# Interface replacements in a nanobody designed against a bacterial Lon protease-like protein

Target, Lon protease-like protein (possibly a single domain): MHPSTGALLRYFEHDHLPAKLETVSVKFYQLANSLAVMLPNGPETTVALRKLLEAKDAAVRSALDLDESGAK

Starting nanobody (VHH, 123 residues): EVQLLESGGGEVQPGGSLRLSCAASGFTFSYFIMSWYRQAPGKQREWVSTISFDGTTYYAESVKGRFTISRDNAKNTLYLQMSSLRAEDTAVYYCAKIRFVMLIDDESSVGYWGQGTLVTVKP

Folding the sequences together gives this model.
């Protein structure tokens, strides 16, 4: 695996997060690892993981709104 | 603390069967990809099999059709059912918790290792 791709996977780590945020983040971690198993190394796989990381960050940020609202 | 404890190793005749278990603790087992590796005396540790969090399985060519990896998320336990054992299967078998998949068969993917359980197939 390309070293920059390997470094990117670290950003999907979730075991340090509060339980609410972890349940959201883990879905992205699992998908990222599934894709890494399924797909060959290459620039398109790296792009896929980067876009997935962007989606994860947005989803976790949205979950912070739930925490702040006393949610849900 | 992540802990992986293998059991079920022993001596067996060629053609025999064994079932290895790996009891996991210290993490949410169901979230993670888990693997078995093995190391024969004087050789490098080699990948045997991997099972993903969704139940998808992968096998080294040398063990396909003879070994079956499985998991029981309710018991936090990983299994390896070994059958049609051969002398070349003699090794210490390690349970492995995958941190990141670099390559399915590359131990750089492993975050934590168990202590190992010895399987000896008599000549």
């Amino acid at each position: 695996m390309h070293p920059s791709t390997g470094a990117l996977l670290r950003y999907f780590e979730h075991d340090h997060l509060p339980a609410k945020l972890e349940t959201v983040s883990v879905k992205f971690y699992q998908l990222a690892n599934s894709l890494a198993v399924m797909l060959p190394n290459g620039p398109e796989t790296t792009v896929a993981l980067r876009k997935l990381l962007e989606a994860k960050d947005a989803a976790v940020r949205s979950a912070l709104d739930l925490d702040e609202s006393g949610a849900k | 603390e992540v802990q992986l404890l293998e059991s079920g190793g022993g001596e067996v005749q060629p053609g025999g069967s064994l079932r290895l278990s790996c009891a996991a603790s210290g993490f949410t087992f169901s979230y993670f990809i888990m693997s078995w590796y093995r190391q024969a005396p004087g050789k490098q540790r080699e990948w045997v099999s991997t099972i993903s969090f969704d139940g998808t399985t992968y096998y080294a060519e040398s063990v396909k059709g003879r070994f079956t990896i499985s998991r029981d998320n309710a018991k936090n336990t990983l299994y390896l059912q070994m059958s049609s054992l051969r002398a070349e299967d003699t090794a210490v078998y390690y349970c492995a918790k995958i941190r990141f998949v670099m390559l399915i068969d590359d131990e750089s993917s492993v975050g934590y290792w168990g202590q190992g359980t010895l399987v000896t197939v008599k000549p």

The site was a largely helical face of the target. The nanobody's CDR1 lay against target H14, E22, V26, Y29, Q30 and N33, its CDR2 met Q30 and V37, and its CDR3 reached from Y29, N33 and V37 across to G6, L9 and R10. Numbering is sequential along each chain and follows no antibody scheme. All structures and outcomes were computed, and none was tested by experiment. Each candidate was made from, and compared with, the best design up to that point, called the parent.

## 1. F32Y and F100W

Two binder phenylalanines were enlarged: F32 in CDR1, which rested against target H14 and Y29, and F100 in CDR3, which touched target L9 and R10. The pair was predicted to be tolerated, without gain, and the parent was retained. Binder Y32 traded its H14 contact for a hydrogen bond to target E22, while W100 reached target L9, F28, Y29, A32 and L53. Binder R99 lost its backbone hydrogen bond to target Y29, so gains and losses may have cancelled.

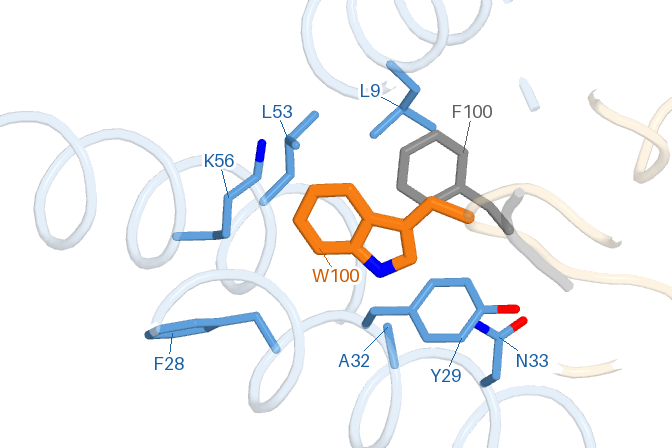
F100W near target L9, F28, Y29, A32 and L53, with the old binder laid onto the new pose, the old side chain gray, the new one orange and target residues blue. Only one of the repeated predictions is pictured each time, with dashes for its possible hydrogen bonds; the text goes by what most predictions agree on, which may be fewer bonds.

## 2. Y31K

Lysine replaced Y31 in CDR1, which lay against target E22 and V26 and made a backbone hydrogen bond to target Q30. The predicted effect was negative, and the replacement was dropped. The complex could not be modelled reliably. Although lysine could in principle pair with E22, a flexible charged chain probably substituted poorly for a ring over V26.

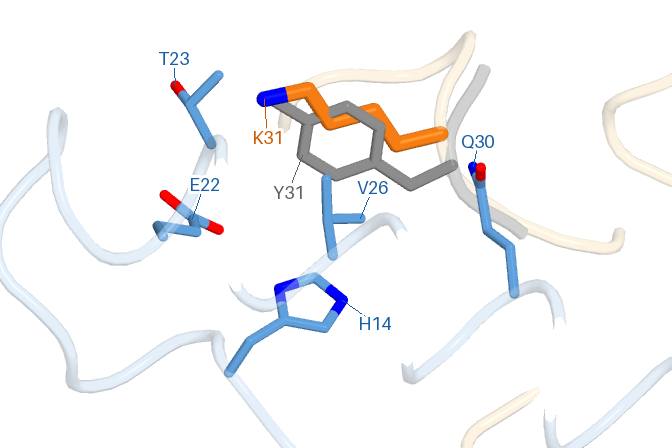
Y31K with target H14, E22, V26 and Q30.

## 3. F100N

Binder F100, in contact with target L9 and R10, became the smaller, polar asparagine. This replacement was predicted to be advantageous and was carried forward. N100 still touched L9 and formed hydrogen bonds to target E13 and N33, although binder V101 no longer packed against N33. An amide can both donate and accept hydrogen bonds, which probably suited this partly polar patch better than a phenyl ring did.

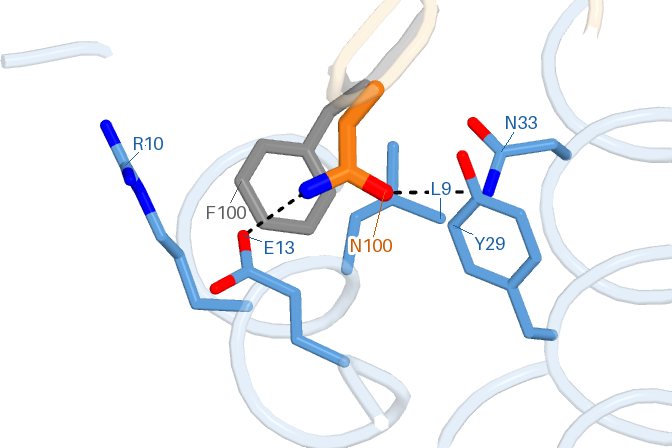
F100N among target L9, R10, E13 and N33.

## 4. R99L

Leucine replaced R99 in CDR3, which touched target E13, made a backbone hydrogen bond to target Y29 and sat near the like charge of target R10. The change was predicted to be damaging and was not kept. No dependable binding geometry emerged. Any relief of repulsion from R10 may have been outweighed by losing a long, positive side chain beside the acidic E13.

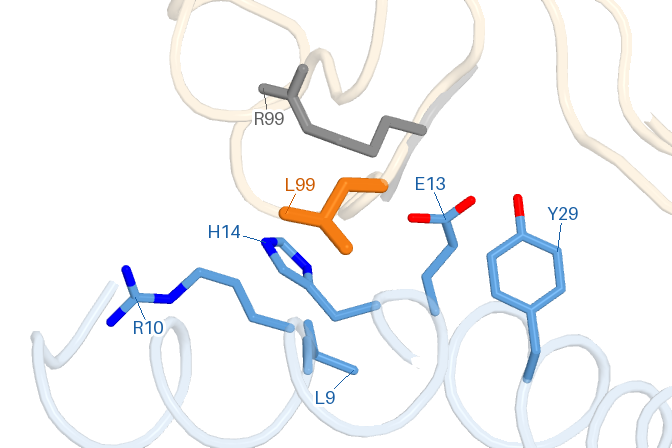
R99L with target R10, E13 and Y29.

## 5. Y31W

In the current parent, binder Y31 contacted target H14 as well as E22 and V26. Replacing it with tryptophan had a negative predicted effect, so tyrosine stayed. W31 kept V26 and the backbone bond to target Q30, but touched target T23 instead of H14 and E22. Contacts also shifted in CDR3, where I98 gained a backbone bond to target Y29 and V101 regained packing on target N33, while N100 lost its bond to N33 and I104 left target V37. The larger ring may have altered how the whole binder sat.

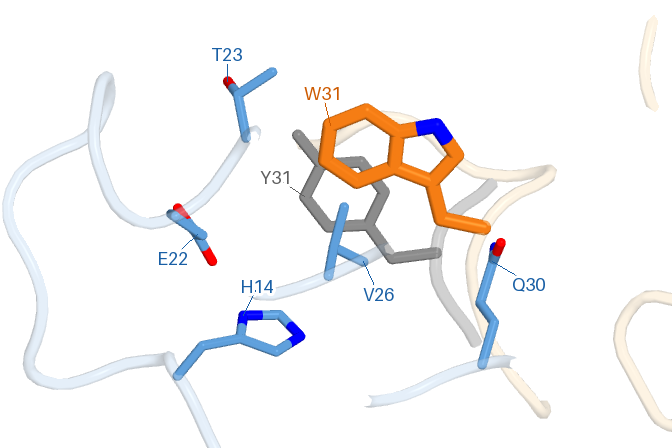
Y31W beside target H14, E22, T23 and V26.

## 6. Y31S

Serine removed the ring with which binder Y31 covered target H14, E22 and V26, leaving a hydroxyl on a short side chain. This was predicted to be damaging, and the parent stood. The binder's placement was too uncertain to assign contacts, but serine presumably could not span the same surface.

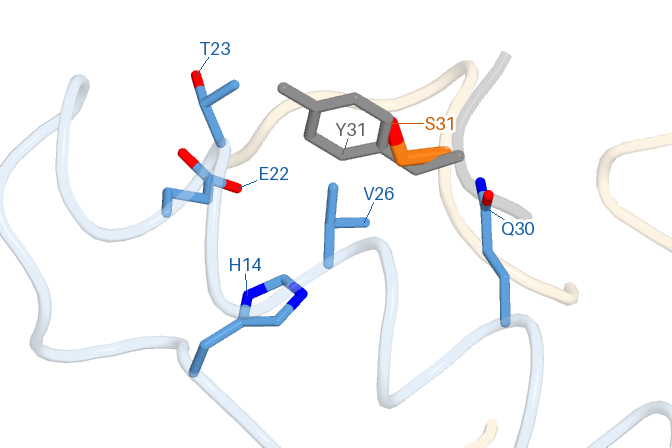
Y31S with target H14, E22, V26 and Q30.

## 7. Y31F

Phenylalanine removed only the hydroxyl of binder Y31, preserving the ring that faced target H14, E22 and V26. The predicted effect was neutral, and the parent kept tyrosine. F31 lost the H14 contact but retained E22, V26 and the backbone bond to target Q30. This suggested that the six-membered ring supplied most of the position's value.

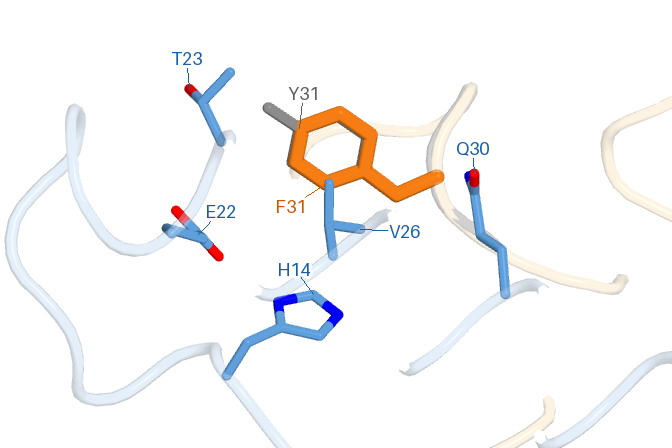
Y31F near target H14, E22, V26 and Q30.

## 8. Y31Q

Glutamine put a flexible amide in place of the binder ring that met target H14, E22 and V26. The replacement was predicted to be damaging and was discarded. As with lysine and serine, the candidate yielded no trustworthy model of the complex. Together, the variants at position 31 pointed to a preference for an aromatic ring smaller than that of tryptophan.

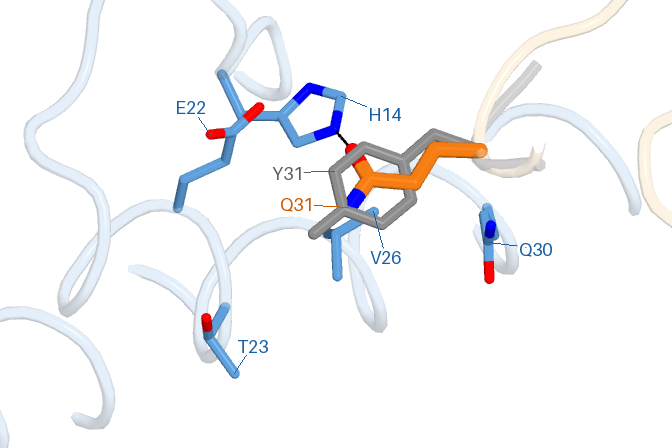
Y31Q alongside target H14, E22, V26 and Q30.

## 9. I33F and I98V

Two binder isoleucines were replaced: I33 in CDR1, which only grazed target N33, and I98 in CDR3, which had marginal contact with target Y29. The predicted effect was strongly positive, and both replacements entered the parent. Binder F33 packed against target N33 and V37, V98 remained peripheral, and binder I104 lost its packing on V37. The new ring plausibly filled spare room against the helix, but neither replacement was tested alone, so the gain could not be apportioned.

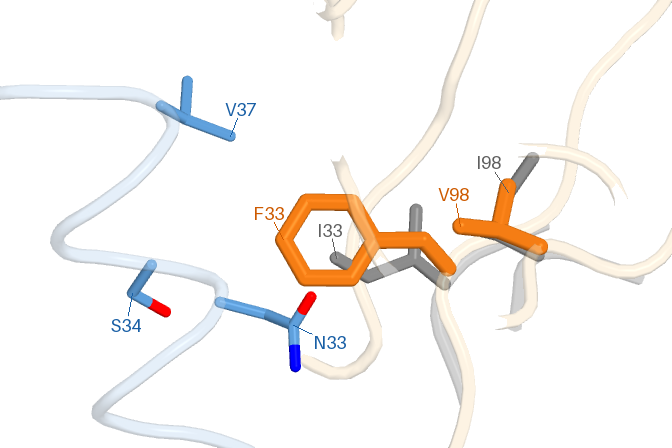
I33F and I98V with target N33, S34 and V37.

## 10. N100F

Binder N100, which touched target L9 and N33 and hydrogen-bonded to target E13 and N33, was returned to phenylalanine. The reversal was predicted to be damaging, and asparagine remained. F100 lay against target L9, R10, E13 and Y29 but made neither hydrogen bond, and binder R99 lost contact with E13. Broader packing apparently did not compensate for the missing polar interactions.

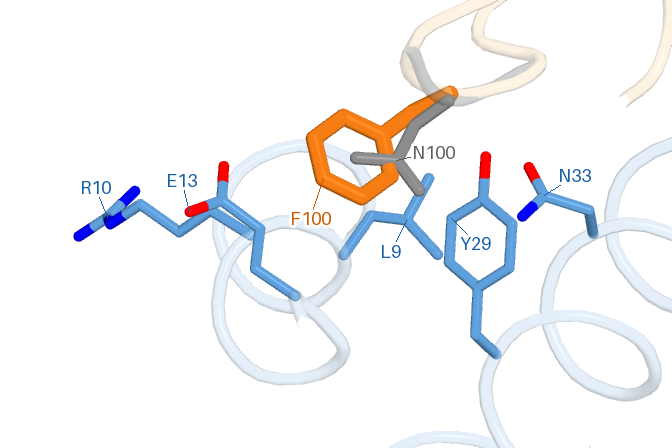
N100F among target L9, R10, E13, Y29 and N33.

## 11. F32A and F53Q

Alanine replaced binder F32, which met target H14 and Y29, and glutamine replaced F53 in CDR2, which leaned on target Q30. Together they had a negative predicted effect, and neither was kept. Binder A32 made no persistent target contact, while Q53 still reached Q30. Target V37 lost its contact with binder F33 and gained one with I104. Removing two rings probably reduced the buried surface, though their separate costs were unresolved.

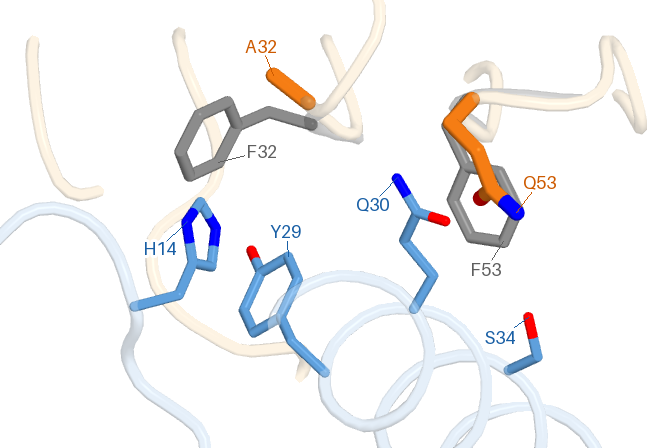
F32A and F53Q with target H14, Y29, Q30 and S34.

## 12. F53N and N100Y

Binder F53, against target Q30, became asparagine, while binder N100, the hydrogen-bond partner of target E13 and N33, became tyrosine. The combination was predicted to be severely damaging and was rejected. N53 still touched Q30. Y100 rested on target L9 and R10 without either hydrogen bond, and binder R99 again lost E13. The pattern resembled N100F, although losing the ring at position 53 may also have contributed.

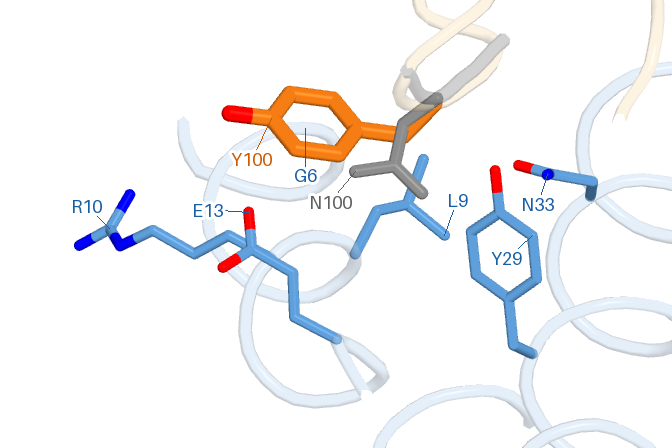
N100Y near target L9, R10, E13 and N33.

## 13. F32Y

This candidate added only a hydroxyl to binder F32, the ring against target H14 and Y29. The predicted effect was negative, leaving the parent unchanged. Y32 kept Y29 but lost H14, and binder N100 lost its hydrogen bond to target N33. The bond to target E22 seen in candidate 1 did not recur, so the hydroxyl may have disturbed the fit without finding a partner.

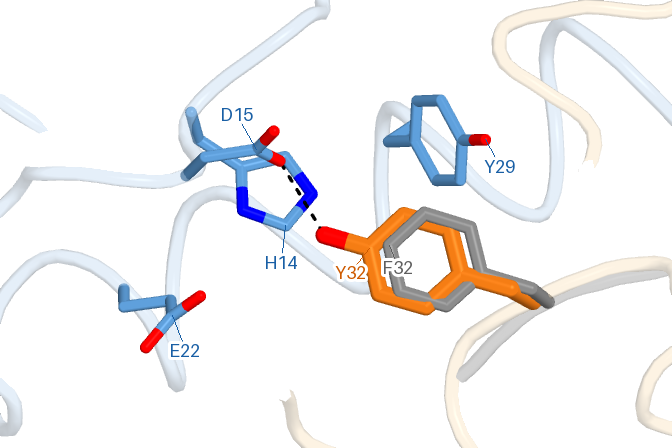
F32Y with target H14, D15, E22 and Y29.

## 14. M102S and I104P

In CDR3, serine replaced M102, which covered target G6, and proline replaced I104, which just brushed target V37. The predicted effect was strongly negative, and both were dropped. S102 made only glancing contacts with target T5, G6 and L9, and P104 had no stable target contact. Binder F33 also lost V37, and N100 lost its bond to target N33, although V98 gained a backbone bond to target Y29. Lost methionine packing, a loop constrained by proline, or both could have been responsible.

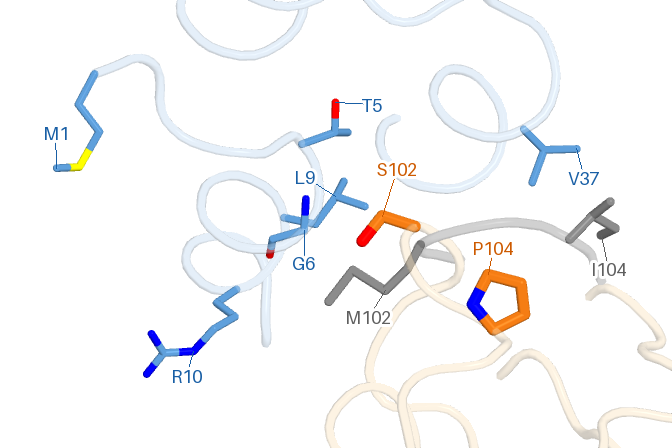
M102S and I104P with target T5, G6, L9 and V37.

## 15. F53Q

Binder F53, which rested on target Q30, was changed to glutamine on its own. This was predicted to be severely damaging, so phenylalanine was retained. Q53 still contacted Q30, and the contacts explained neither the size of the penalty nor why candidate 11, which included this replacement, suffered less. A broad, rigid ring may cover Q30 more effectively than a flexible amide.

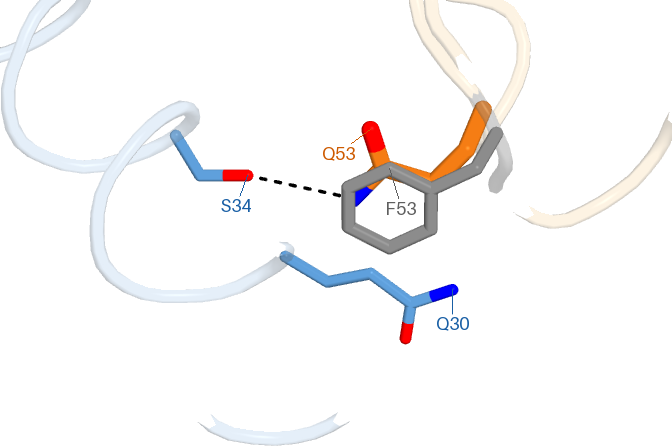
F53Q beside target Q30 and S34.

## 16. M102Y

Tyrosine replaced binder M102, which lay over target G6. The change was predicted to be damaging and was not adopted. Y102 touched target T5 as well as G6, but binder N100 lost its hydrogen bond to target N33. Glycine leaves a shallow hollow on a helix, and flexible methionine may have fitted there with less disturbance to CDR3 than a bulky ring.

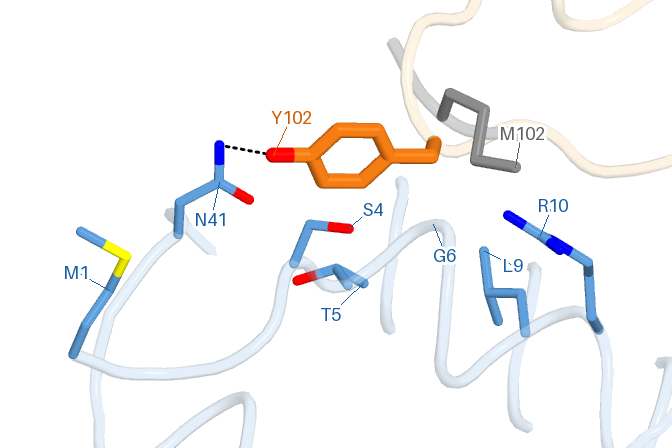
M102Y near target M1, T5, G6 and L9.

## 17. L103G

Glycine replaced L103 in CDR3, removing a side chain that touched target M1. The replacement was predicted to be advantageous and was carried forward. G103 made no lasting target contact, so its own contacts did not explain the gain. Greater backbone freedom may have helped neighbouring residues settle, and in this candidate binder M102 touched target M1 as well as G6.

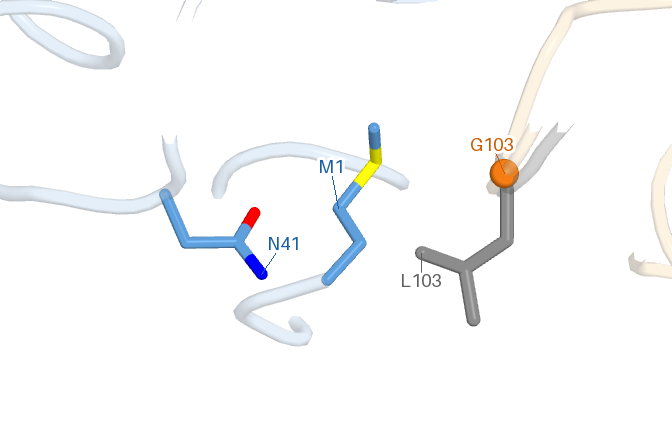
L103G with target M1 and N41.

## Final design and target preferences

Candidate 17 was the best design overall, carrying I33F, I98V, F100N and L103G. Its interface was modelled with confidence and was predicted to be far better than that of the starting nanobody.

Final sequence: EVQLLESGGGEVQPGGSLRLSCAASGFTFSYFFMSWYRQAPGKQREWVSTISFDGTTYYAESVKGRFTISRDNAKNTLYLQMSSLRAEDTAVYYCAKVRNVMGIDDESSVGYWGQGTLVTVKP

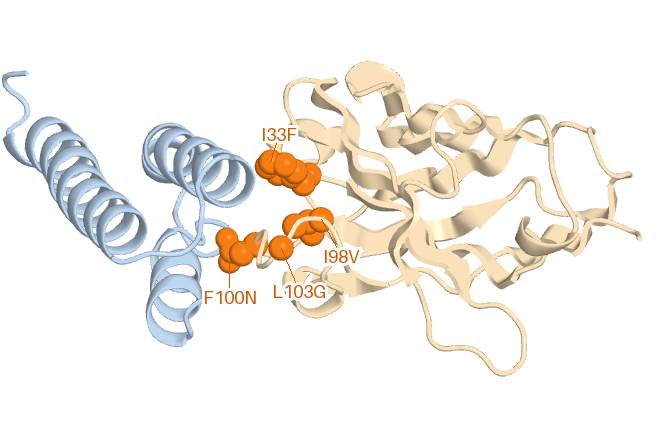
The whole final complex, with the target pale blue, the binder pale orange and side chains that differ from the start shown as orange spheres.

The predictions favored a set of binder aromatics along the target helix from E22 to V37. Position 31 suited tyrosine or phenylalanine over target E22 and V26. Phenylalanine was preferred at 32, against target H14 and Y29, and at 53, against target Q30. Binder F33, favored together with V98, covered target N33 and V37. Binder Y58 also met V37 but was never varied.

In CDR3, the predictions favored polar complementarity and flexibility: arginine at 99 beside target E13, asparagine at 100 bridging target E13 and N33, methionine at 102 over target G6, and glycine at 103. Backbone hydrogen bonds from binder positions 31, 99 and 101 to target Q30, Y29 and N33, respectively, completed the interface.

The predictions disfavored nonaromatic polar residues or tryptophan at 31, tyrosine alone at 32, glutamine at 53, leucine at 99, a ring in place of N100, tyrosine at 102, and M102S combined with I104P. Touching more target residues did not by itself help, particularly when it cost the hydrogen bonds of binder N100.